# Side-chain replacements in a nanobody directed at bacterial ferredoxin

The target was a bacterial ferredoxin: MTYVITHPCIDILDRSCLDVCPVDCIIGDDGVDRMLYIDPSECIDCGACVPACPVDAIFAEEDLPPGSEEFIQLNRLYFLEKGAAQARVVALAPAVLAHRTQ

The starting binder was this nanobody, numbered sequentially along its chain: EVQLVESGGGLVQPGGSLTLSCAASGSTFGIIFMAWYRQAPGKKRELVAGILSDGREFYMDSVKGRFTISRDNAKNSVYLQMNSLRAEDTAVYYCAAFQRIEPHSTERYWGQGTLVTVSS

Predicted structure:
Amino acid sequence: MTYVITHPCIDILDRSCLDVCPVDCIIGDDGVDRMLYIDPSECIDCGACVPACPVDAIFAEEDLPPGSEEFIQLNRLYFLEKGAAQARVVALAPAVLAHRTQ
Amino acid sequence: EVQLVESGGGLVQPGGSLTLSCAASGSTFGIIFMAWYRQAPGKKRELVAGILSDGREFYMDSVKGRFTISRDNAKNSVYLQMNSLRAEDTAVYYCAAFQRIEPHSTERYWGQGTLVTVSS
């Protein structure tokens, strides 16, 4: 079982989740990536990242909101073929998104 | 394969302190993370604090500054020092151990739980 970073992370990139991951399995390249990704092969299912995210973007796989299931494969894809994951984010998040307050 | 036994729960007044203990036994090699979770009535089990095999400690915001996790490698034990207890800390506290023997595969073990009641 793993945790999944979903749509609200896109273009926010708060990074608080990085500070609490016991195995440092949350990755994203500064200035390149529009969201962070959880490596399901390294995740230990501890749950620490969920409350750390100020935009509530992170869920246990079994607790995903309806319509977010595609992010399961997106997080995994980043660690298999990074460029394909990055391209999928472009398709998922058009350039103009709703403004978010922290 | 891993057995976890918690102890140290009880009734305490607000502002009081308790120390919880968790002893691990059985096939304990490959344990990379040990943690305390808690479950209040009608709530989901939530992470409270954890400690990695390299000594890094993690705390949820709600307990940061009040709770301290520690580890005794010789006894395969972890401890949770809980200070400045509040009524909202009332829960059953569970020890968990996360064991990785093979890459990409983690086994998770739970103790039986120990009740902490903070009367208000």

Every structure and effect described here came from computational prediction, and none was measured.

## F58K/R100N

With F58K/R100N, the predicted affinity for the target fell. In the starting design, which remained the baseline, binder R100 in CDR3 formed a salt bridge with target E42 and a hydrogen bond to its backbone, while F58 in CDR2 grazed target V20. The variant could not be placed reliably on the target. Asparagine cannot form a salt bridge, which may have contributed.

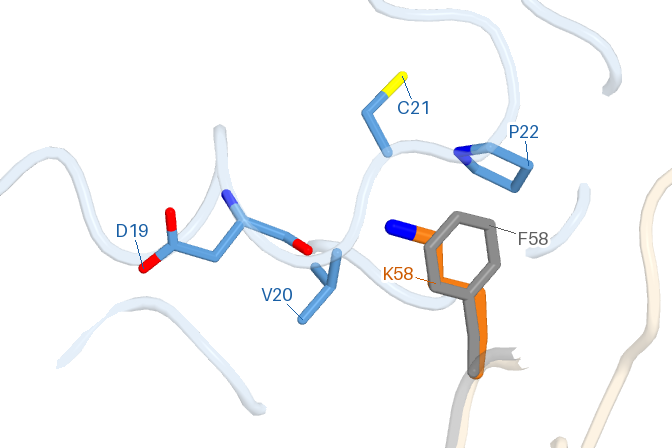
F58K overlaid on the baseline pose near target D19, V20, C21 and P22, with the old side chain gray, the new one orange and target residues blue. Each close-up shows one of several predicted models, with close polar atoms joined by dashes; the discussion ignores those that don't recur across predictions.

## L52F/R100E

Variant L52F/R100E showed a computed loss in affinity. Binder L52 in CDR2 had rested against target P22, and no dependable binding geometry emerged after the change. Phenylalanine may have been too bulky there, and glutamate at position 100 may have been repelled by target E42.

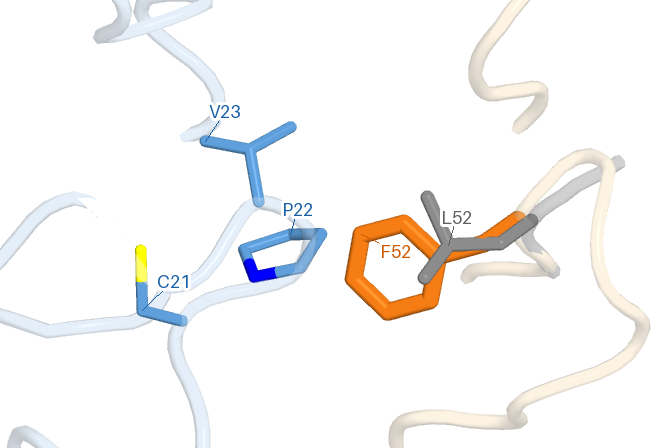
L52F overlaid on the baseline pose beside target C21, P22 and V23.

## F33L/S105R/T106V

Given F33L/S105R/T106V, the variant was expected to surpass the baseline in binding, and all three replacements were carried forward. Binder F33 in CDR1 had packed against target P22, I44 and C46, whereas L33 kept only C46. In CDR3, T106 had merely brushed target I44, but V106 packed against it, plausibly because a methyl suits that nonpolar neighbor better than a hydroxyl. Position 105 made no persistent contact in either form.

Elsewhere, binder R100 gained a hydrogen bond to the target P22 backbone, and binder D61 approached the like-charged target D56. Binder L47 lost its packing with target A48, and R108 its hydrogen bond to the target D45 backbone.

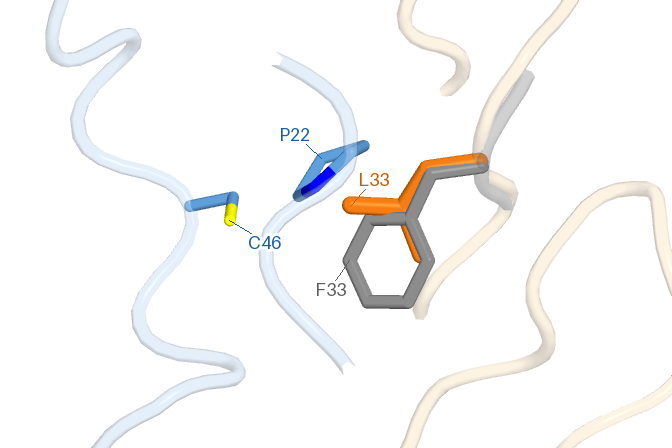
F33L beside target P22 and C46, with the old binder overlaid on the new pose.

## F58S/H104G/R108W

When F58S/H104G/R108W was introduced into the new baseline, predicted binding declined sharply. Binder F58 had lain against target A48 and P51, H104 had hydrogen-bonded to target E42, and R108 had skimmed target I44 and D45. The variant's position was uncertain, but removing both a nonpolar ring and a hydrogen-bonding side chain could account for the decline.

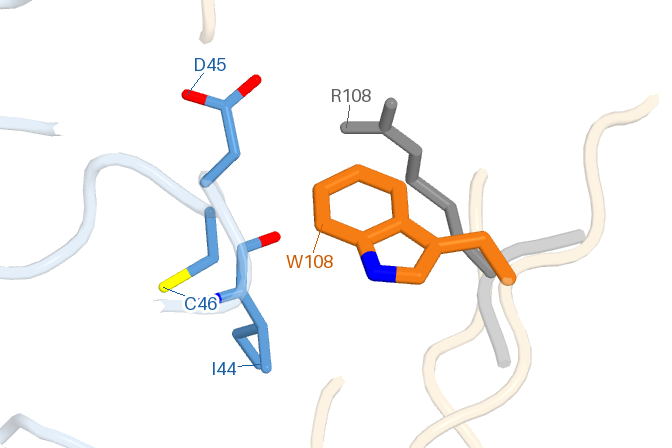
R108W overlaid on the baseline pose near target I44, D45 and C46.

## R56L/R108F

Versus the baseline, the R56L/R108F variant was predicted to be the weaker binder. Binder R56 in CDR2 had packed against target D19 and hydrogen-bonded to its backbone. L56 touched both D19 and V20 of the target, but its side chain could donate no hydrogen bond. F108 lost the light contact that arginine had made. Both replacements also removed positive charge near acidic target residues.

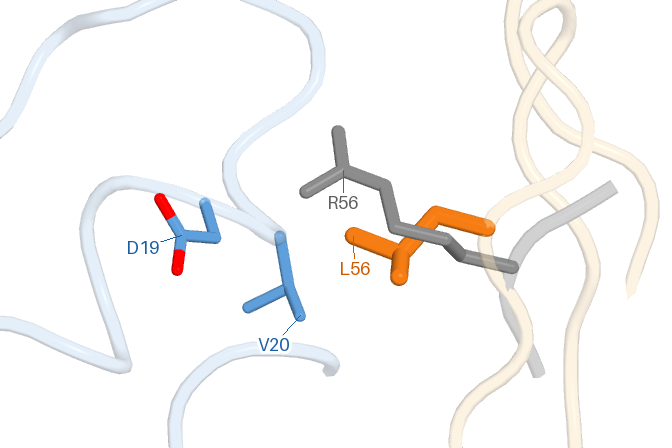
R56L beside target D19 and V20.

## L52Y/F58V/H104F

With L52Y/F58V/H104F included, the binder was expected to underperform the baseline by a wide margin. Binder L52 had covered target V20 and P22, with F58 against target A48 and P51. No trustworthy arrangement was found for the variant. Tyrosine may have crowded the former site, and F104 could not reproduce the histidine's hydrogen bond to target E42.

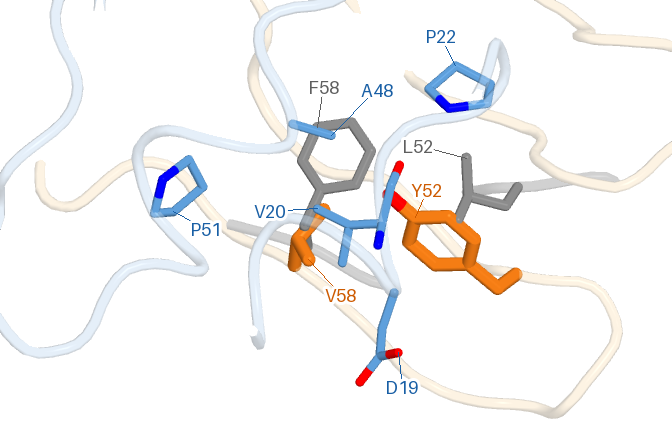
L52Y and F58V with target D19, V20, P22, A48 and P51.

## F58W/F98V

With F58W/F98V, the modelled affinity fell steeply. Binder F98 in CDR3 had packed against target I44 and C46, and valine offered less reach toward them. Tryptophan meanwhile enlarged the ring facing target A48 and P51. Either change might have spoiled the fit, but the variant's contacts were too uncertain to tell.

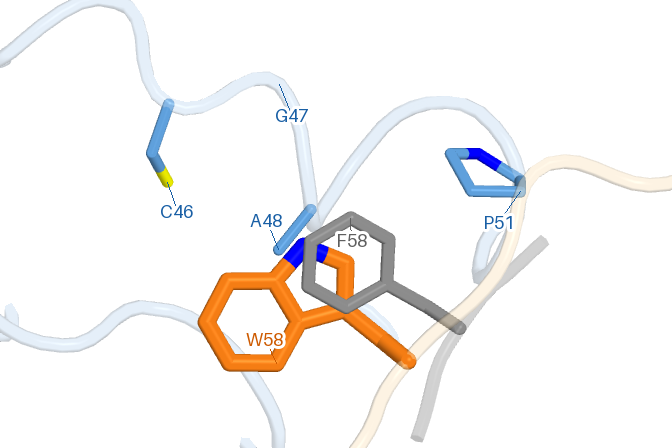
F58W near target C46, G47, A48 and P51.

## R56G/F58Y/R100K

Variant R56G/F58Y/R100K showed a large predicted loss in affinity and had no well-defined placement. Binder R56 and R100 had hydrogen-bonded to the target backbone at D19 and P22, respectively. Glycine removed one side chain, while lysine kept the other's charge without its branched array of donors. Tyrosine added a hydroxyl near nonpolar target A48 and P51, another possible cost.

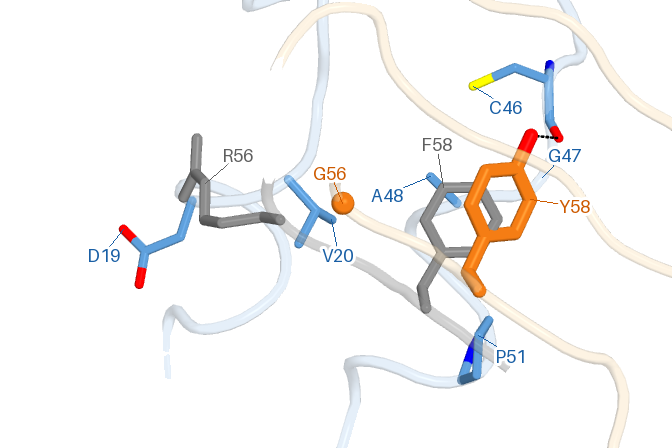
F58Y and R56G with target D19, V20, A48 and P51.

## L52R/F58S/R108G

Given L52R/F58S/R108G, the variant was expected to fall far short of the baseline in binding. Polar side chains replaced the binder's nonpolar cover for target V20, P22, A48 and P51, and glycine removed the side chain near target D45. The new contacts could not be established, but arginine at position 52 was probably a poor partner for valine and proline, despite the target's overall acidity.

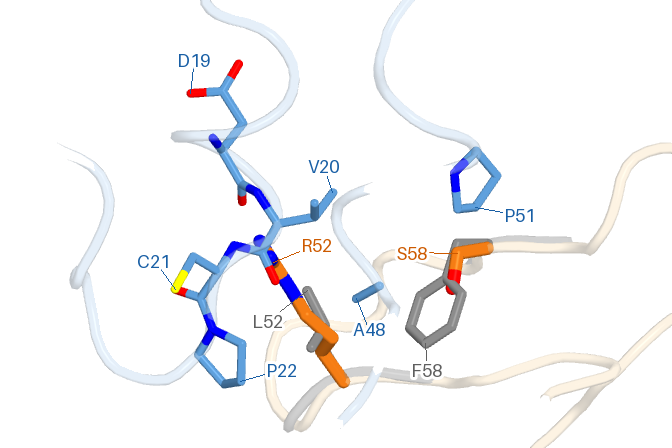
L52R and F58S overlaid on the baseline pose near target V20, P22, A48 and P51.

## L33D/R56G/F58I

When L33D/R56G/F58I was introduced, computed binding declined greatly, leaving no credible pose. Binder L33 had packed against target C46, where burying an aspartate would probably be costly. Glycine gave up the arginine's hold on target D19, and isoleucine changed the shape presented to target A48 and P51.

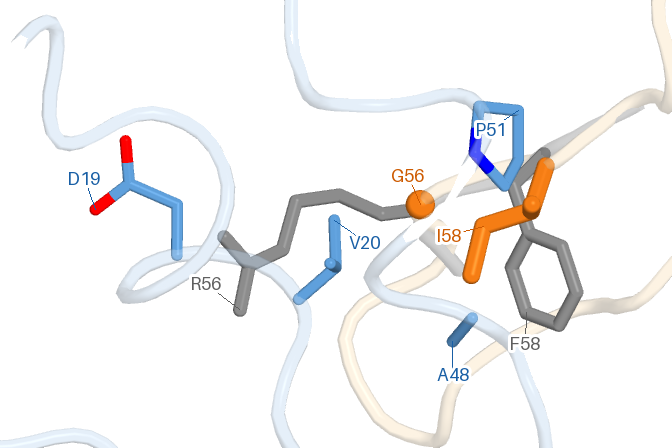
F58I and R56G overlaid on the baseline pose near target D19, V20, A48 and P51.

## R56Y/Y59V/F98M

Versus the baseline, R56Y/Y59V/F98M was predicted to be much the weaker binder. Binder R56 had hydrogen-bonded to the target D19 backbone, Y59 had grazed target P51, and F98 had covered target I44 and C46. The variant's orientation was unresolved. Lost charge at position 56 or added flexibility at 98 could have mattered.

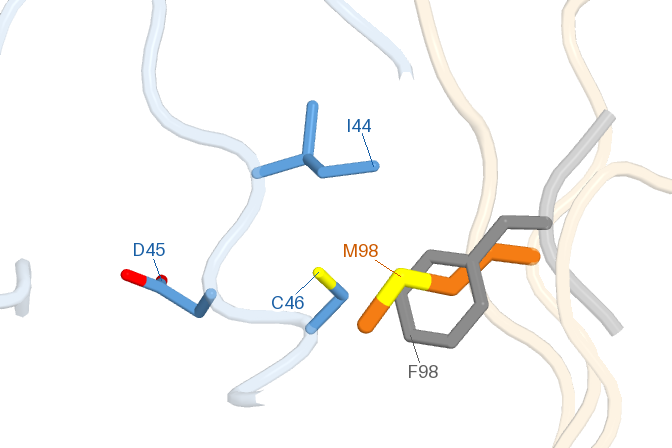
F98M near target I44, D45 and C46.

## R56K/F58V/F98L

With R56K/F58V/F98L included, the binder was expected to track the baseline closely, and the replacements were not kept. Binder K56 still packed against target D19 but lacked the backbone hydrogen bond. V58 met target V20 and A48 instead of A48 and P51, and L98 met target P22 and I44 instead of I44 and C46.

Binder L33, L47 and V106 gained packing with target P22, A48 and V23, respectively. Binder M60 left target P51, and H104 lost its hydrogen bond to target E42. Gains and losses apparently balanced, so neither aromatic ring was indispensable in this combination.

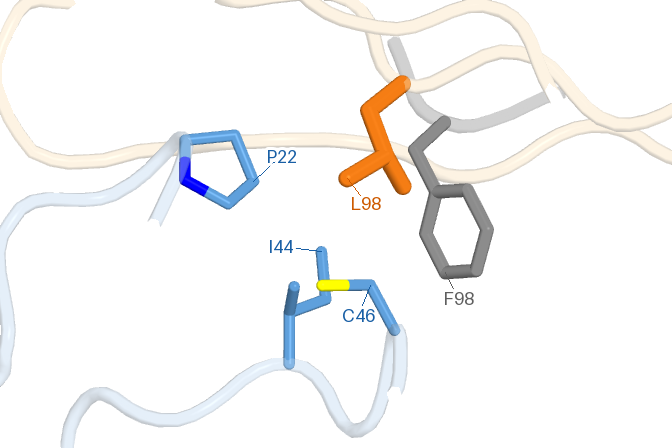
F98L beside target P22, I44 and C46.

## D54N/R56K

With D54N/R56K, the predicted affinity rose, and this variant became the baseline. Binder K56 packed against target V20 in place of the arginine's contacts with target D19, and L33 gained contact with target P22. Position 54 in CDR2 had no stable partner before or after. Neutralizing it may have eased longer-range repulsion from the acidic target, although that replacement was not tested alone.

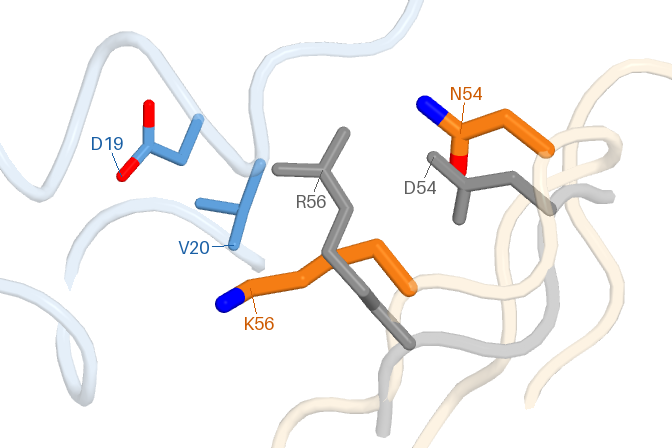
R56K and D54N near target D19 and V20.

## Y59V/R108N

Variant Y59V/R108N showed a large computed loss in affinity. In this baseline, binder R108 again hydrogen-bonded to the target D45 backbone, whereas the shorter, neutral N108 made no lasting contact. Position 59 only brushed target P51 with either residue. The visible loss was thus at 108, though valine could also have disturbed the binder's own structure.

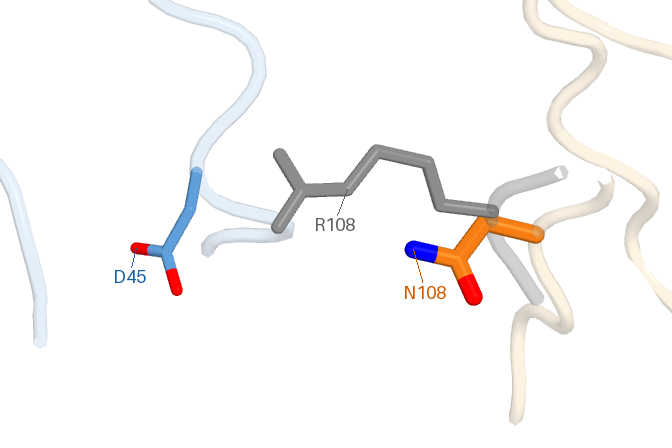
R108N beside target D45.

## L33F/K56R

Given L33F/K56R, which restored two starting residues, the variant was expected to bind far more weakly than the baseline. Binder F33 touched target P22 and C46 just as leucine had, and R56 added target D19 to the V20 contact. Binder H104 lost its packing against target E42. These modest differences did not explain so large a decline.

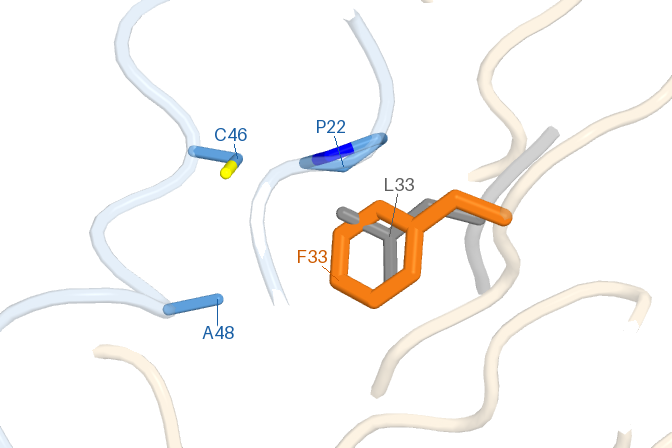
L33F with target P22, C46 and A48.

## Y59M/V106M

When Y59M/V106M was introduced, predicted binding dropped markedly, and the complex could not be modelled with confidence. Binder V106 had sat against target I44, in a space that may not have suited the longer methionine. Y59 had made only glancing contact with target P51, but its replacement could not be excluded as a cause.

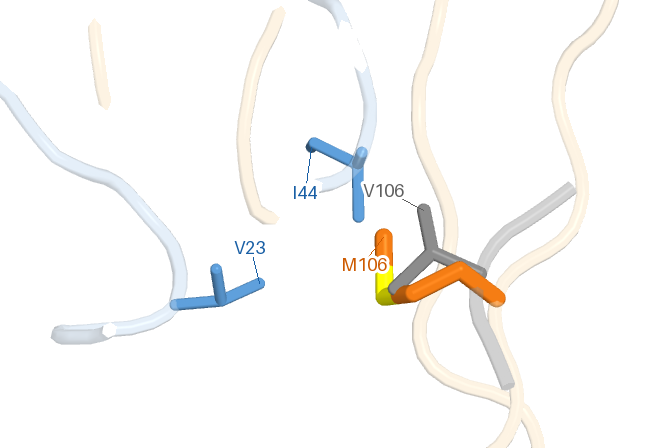
V106M near target V23 and I44.

## F58P/F98H

Versus the baseline, F58P/F98H was predicted to be about as good a binder, and it was not adopted. Binder P58 preserved the packing with target V20 and A48, and H98 that with target I44 and C46, which may explain the tolerance. Binder L47 gained contact with target A48, and N54 hydrogen-bonded to the target D19 backbone. In exchange, binder K56, M60 and H104 lost their packing with target V20, P51 and E42, respectively.

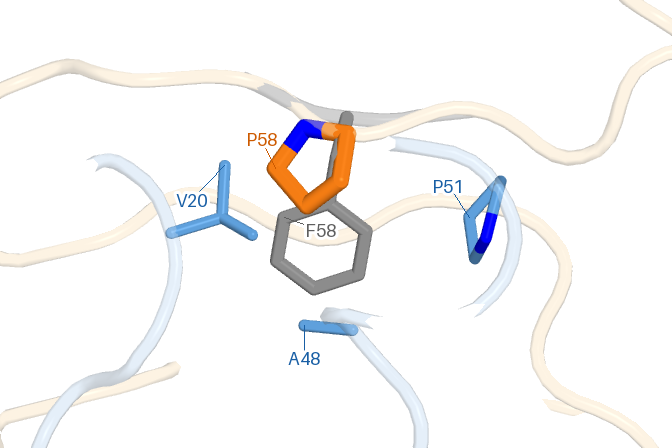
F58P beside target V20, A48 and P51.

## T28I/E57T/P103E

With T28I/E57T/P103E included, the binder was expected to outbind the baseline, and the replacements were kept. None of these binder positions, one in each CDR, touched the target consistently before or after, and the net charge was unchanged. The contacts did not explain the gain, though an effect on loop conformation was possible.

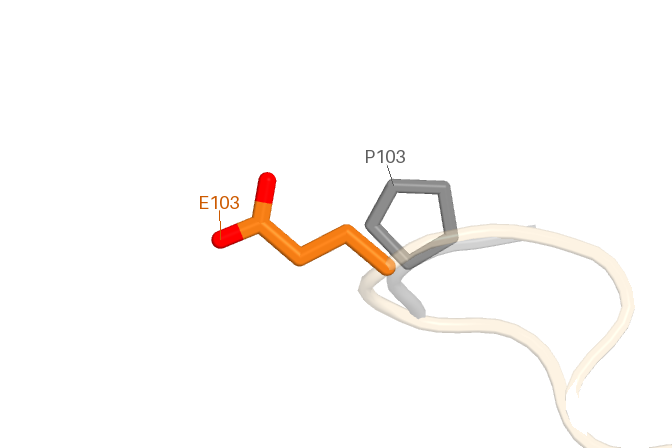
P103E, with no target residue close enough to be drawn.

## The resulting design

The best design combined T28I/F33L/D54N/R56K/E57T/P103E/S105R/T106V. It was predicted to bind far better than the starting nanobody, and its interface was modelled with moderate confidence.

Its sequence was: EVQLVESGGGLVQPGGSLTLSCAASGSIFGIILMAWYRQAPGKKRELVAGILSNGKTFYMDSVKGRFTISRDNAKNSVYLQMNSLRAEDTAVYYCAAFQRIEEHRVERYWGQGTLVTVSS

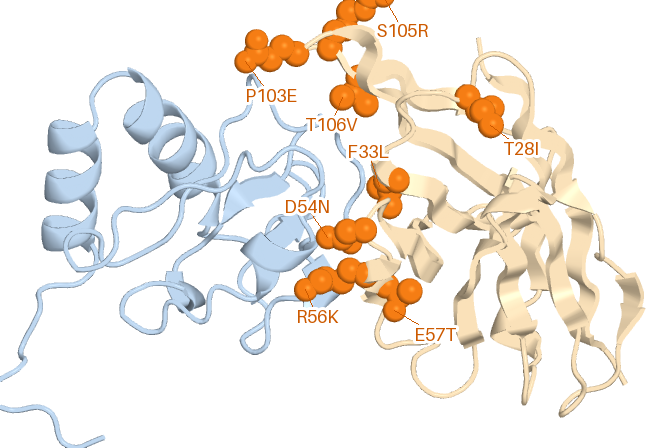
The whole final complex, with the target pale blue, the binder pale orange and side chains that differ from the start as orange spheres.

## What the predictions favored

The predictions favored mostly nonpolar side chains over the target's exposed hydrophobic residues. Binder I32, L33 and L52 gathered around target P22, while L52, K56 and F58 covered target V20. Binder F58 also met target A48, and framework L47 and M60 met target G47 and P51. Binder F98 spanned target I44 and C46, with V106 against the former and L33 against the latter.

Leucine at binder positions 33 and 52, neutral asparagine at 54, lysine at 56 and compact valine at 106 belonged to the preferred combination, although no replacement was tested singly. Positions 58 and 98 accepted valine with leucine, or proline with histidine, where packing survived, but neither pair brought a gain.

Polar contacts completed the interface. Binder Y37 hydrogen-bonded to the target C46 backbone, H104 hydrogen-bonded to target E42, and binder K44 formed a salt bridge with target D63. Binder D61 remained near target D56, a possible source of repulsion.

The predictions argued against aspartate at binder position 33, aromatic or charged residues at 52, and serine or lysine at 58. Every variant that replaced binder Y59, R100, H104 or R108 also fared worse, so the predictions favored keeping those residues, even where their direct contacts were faint or intermittent.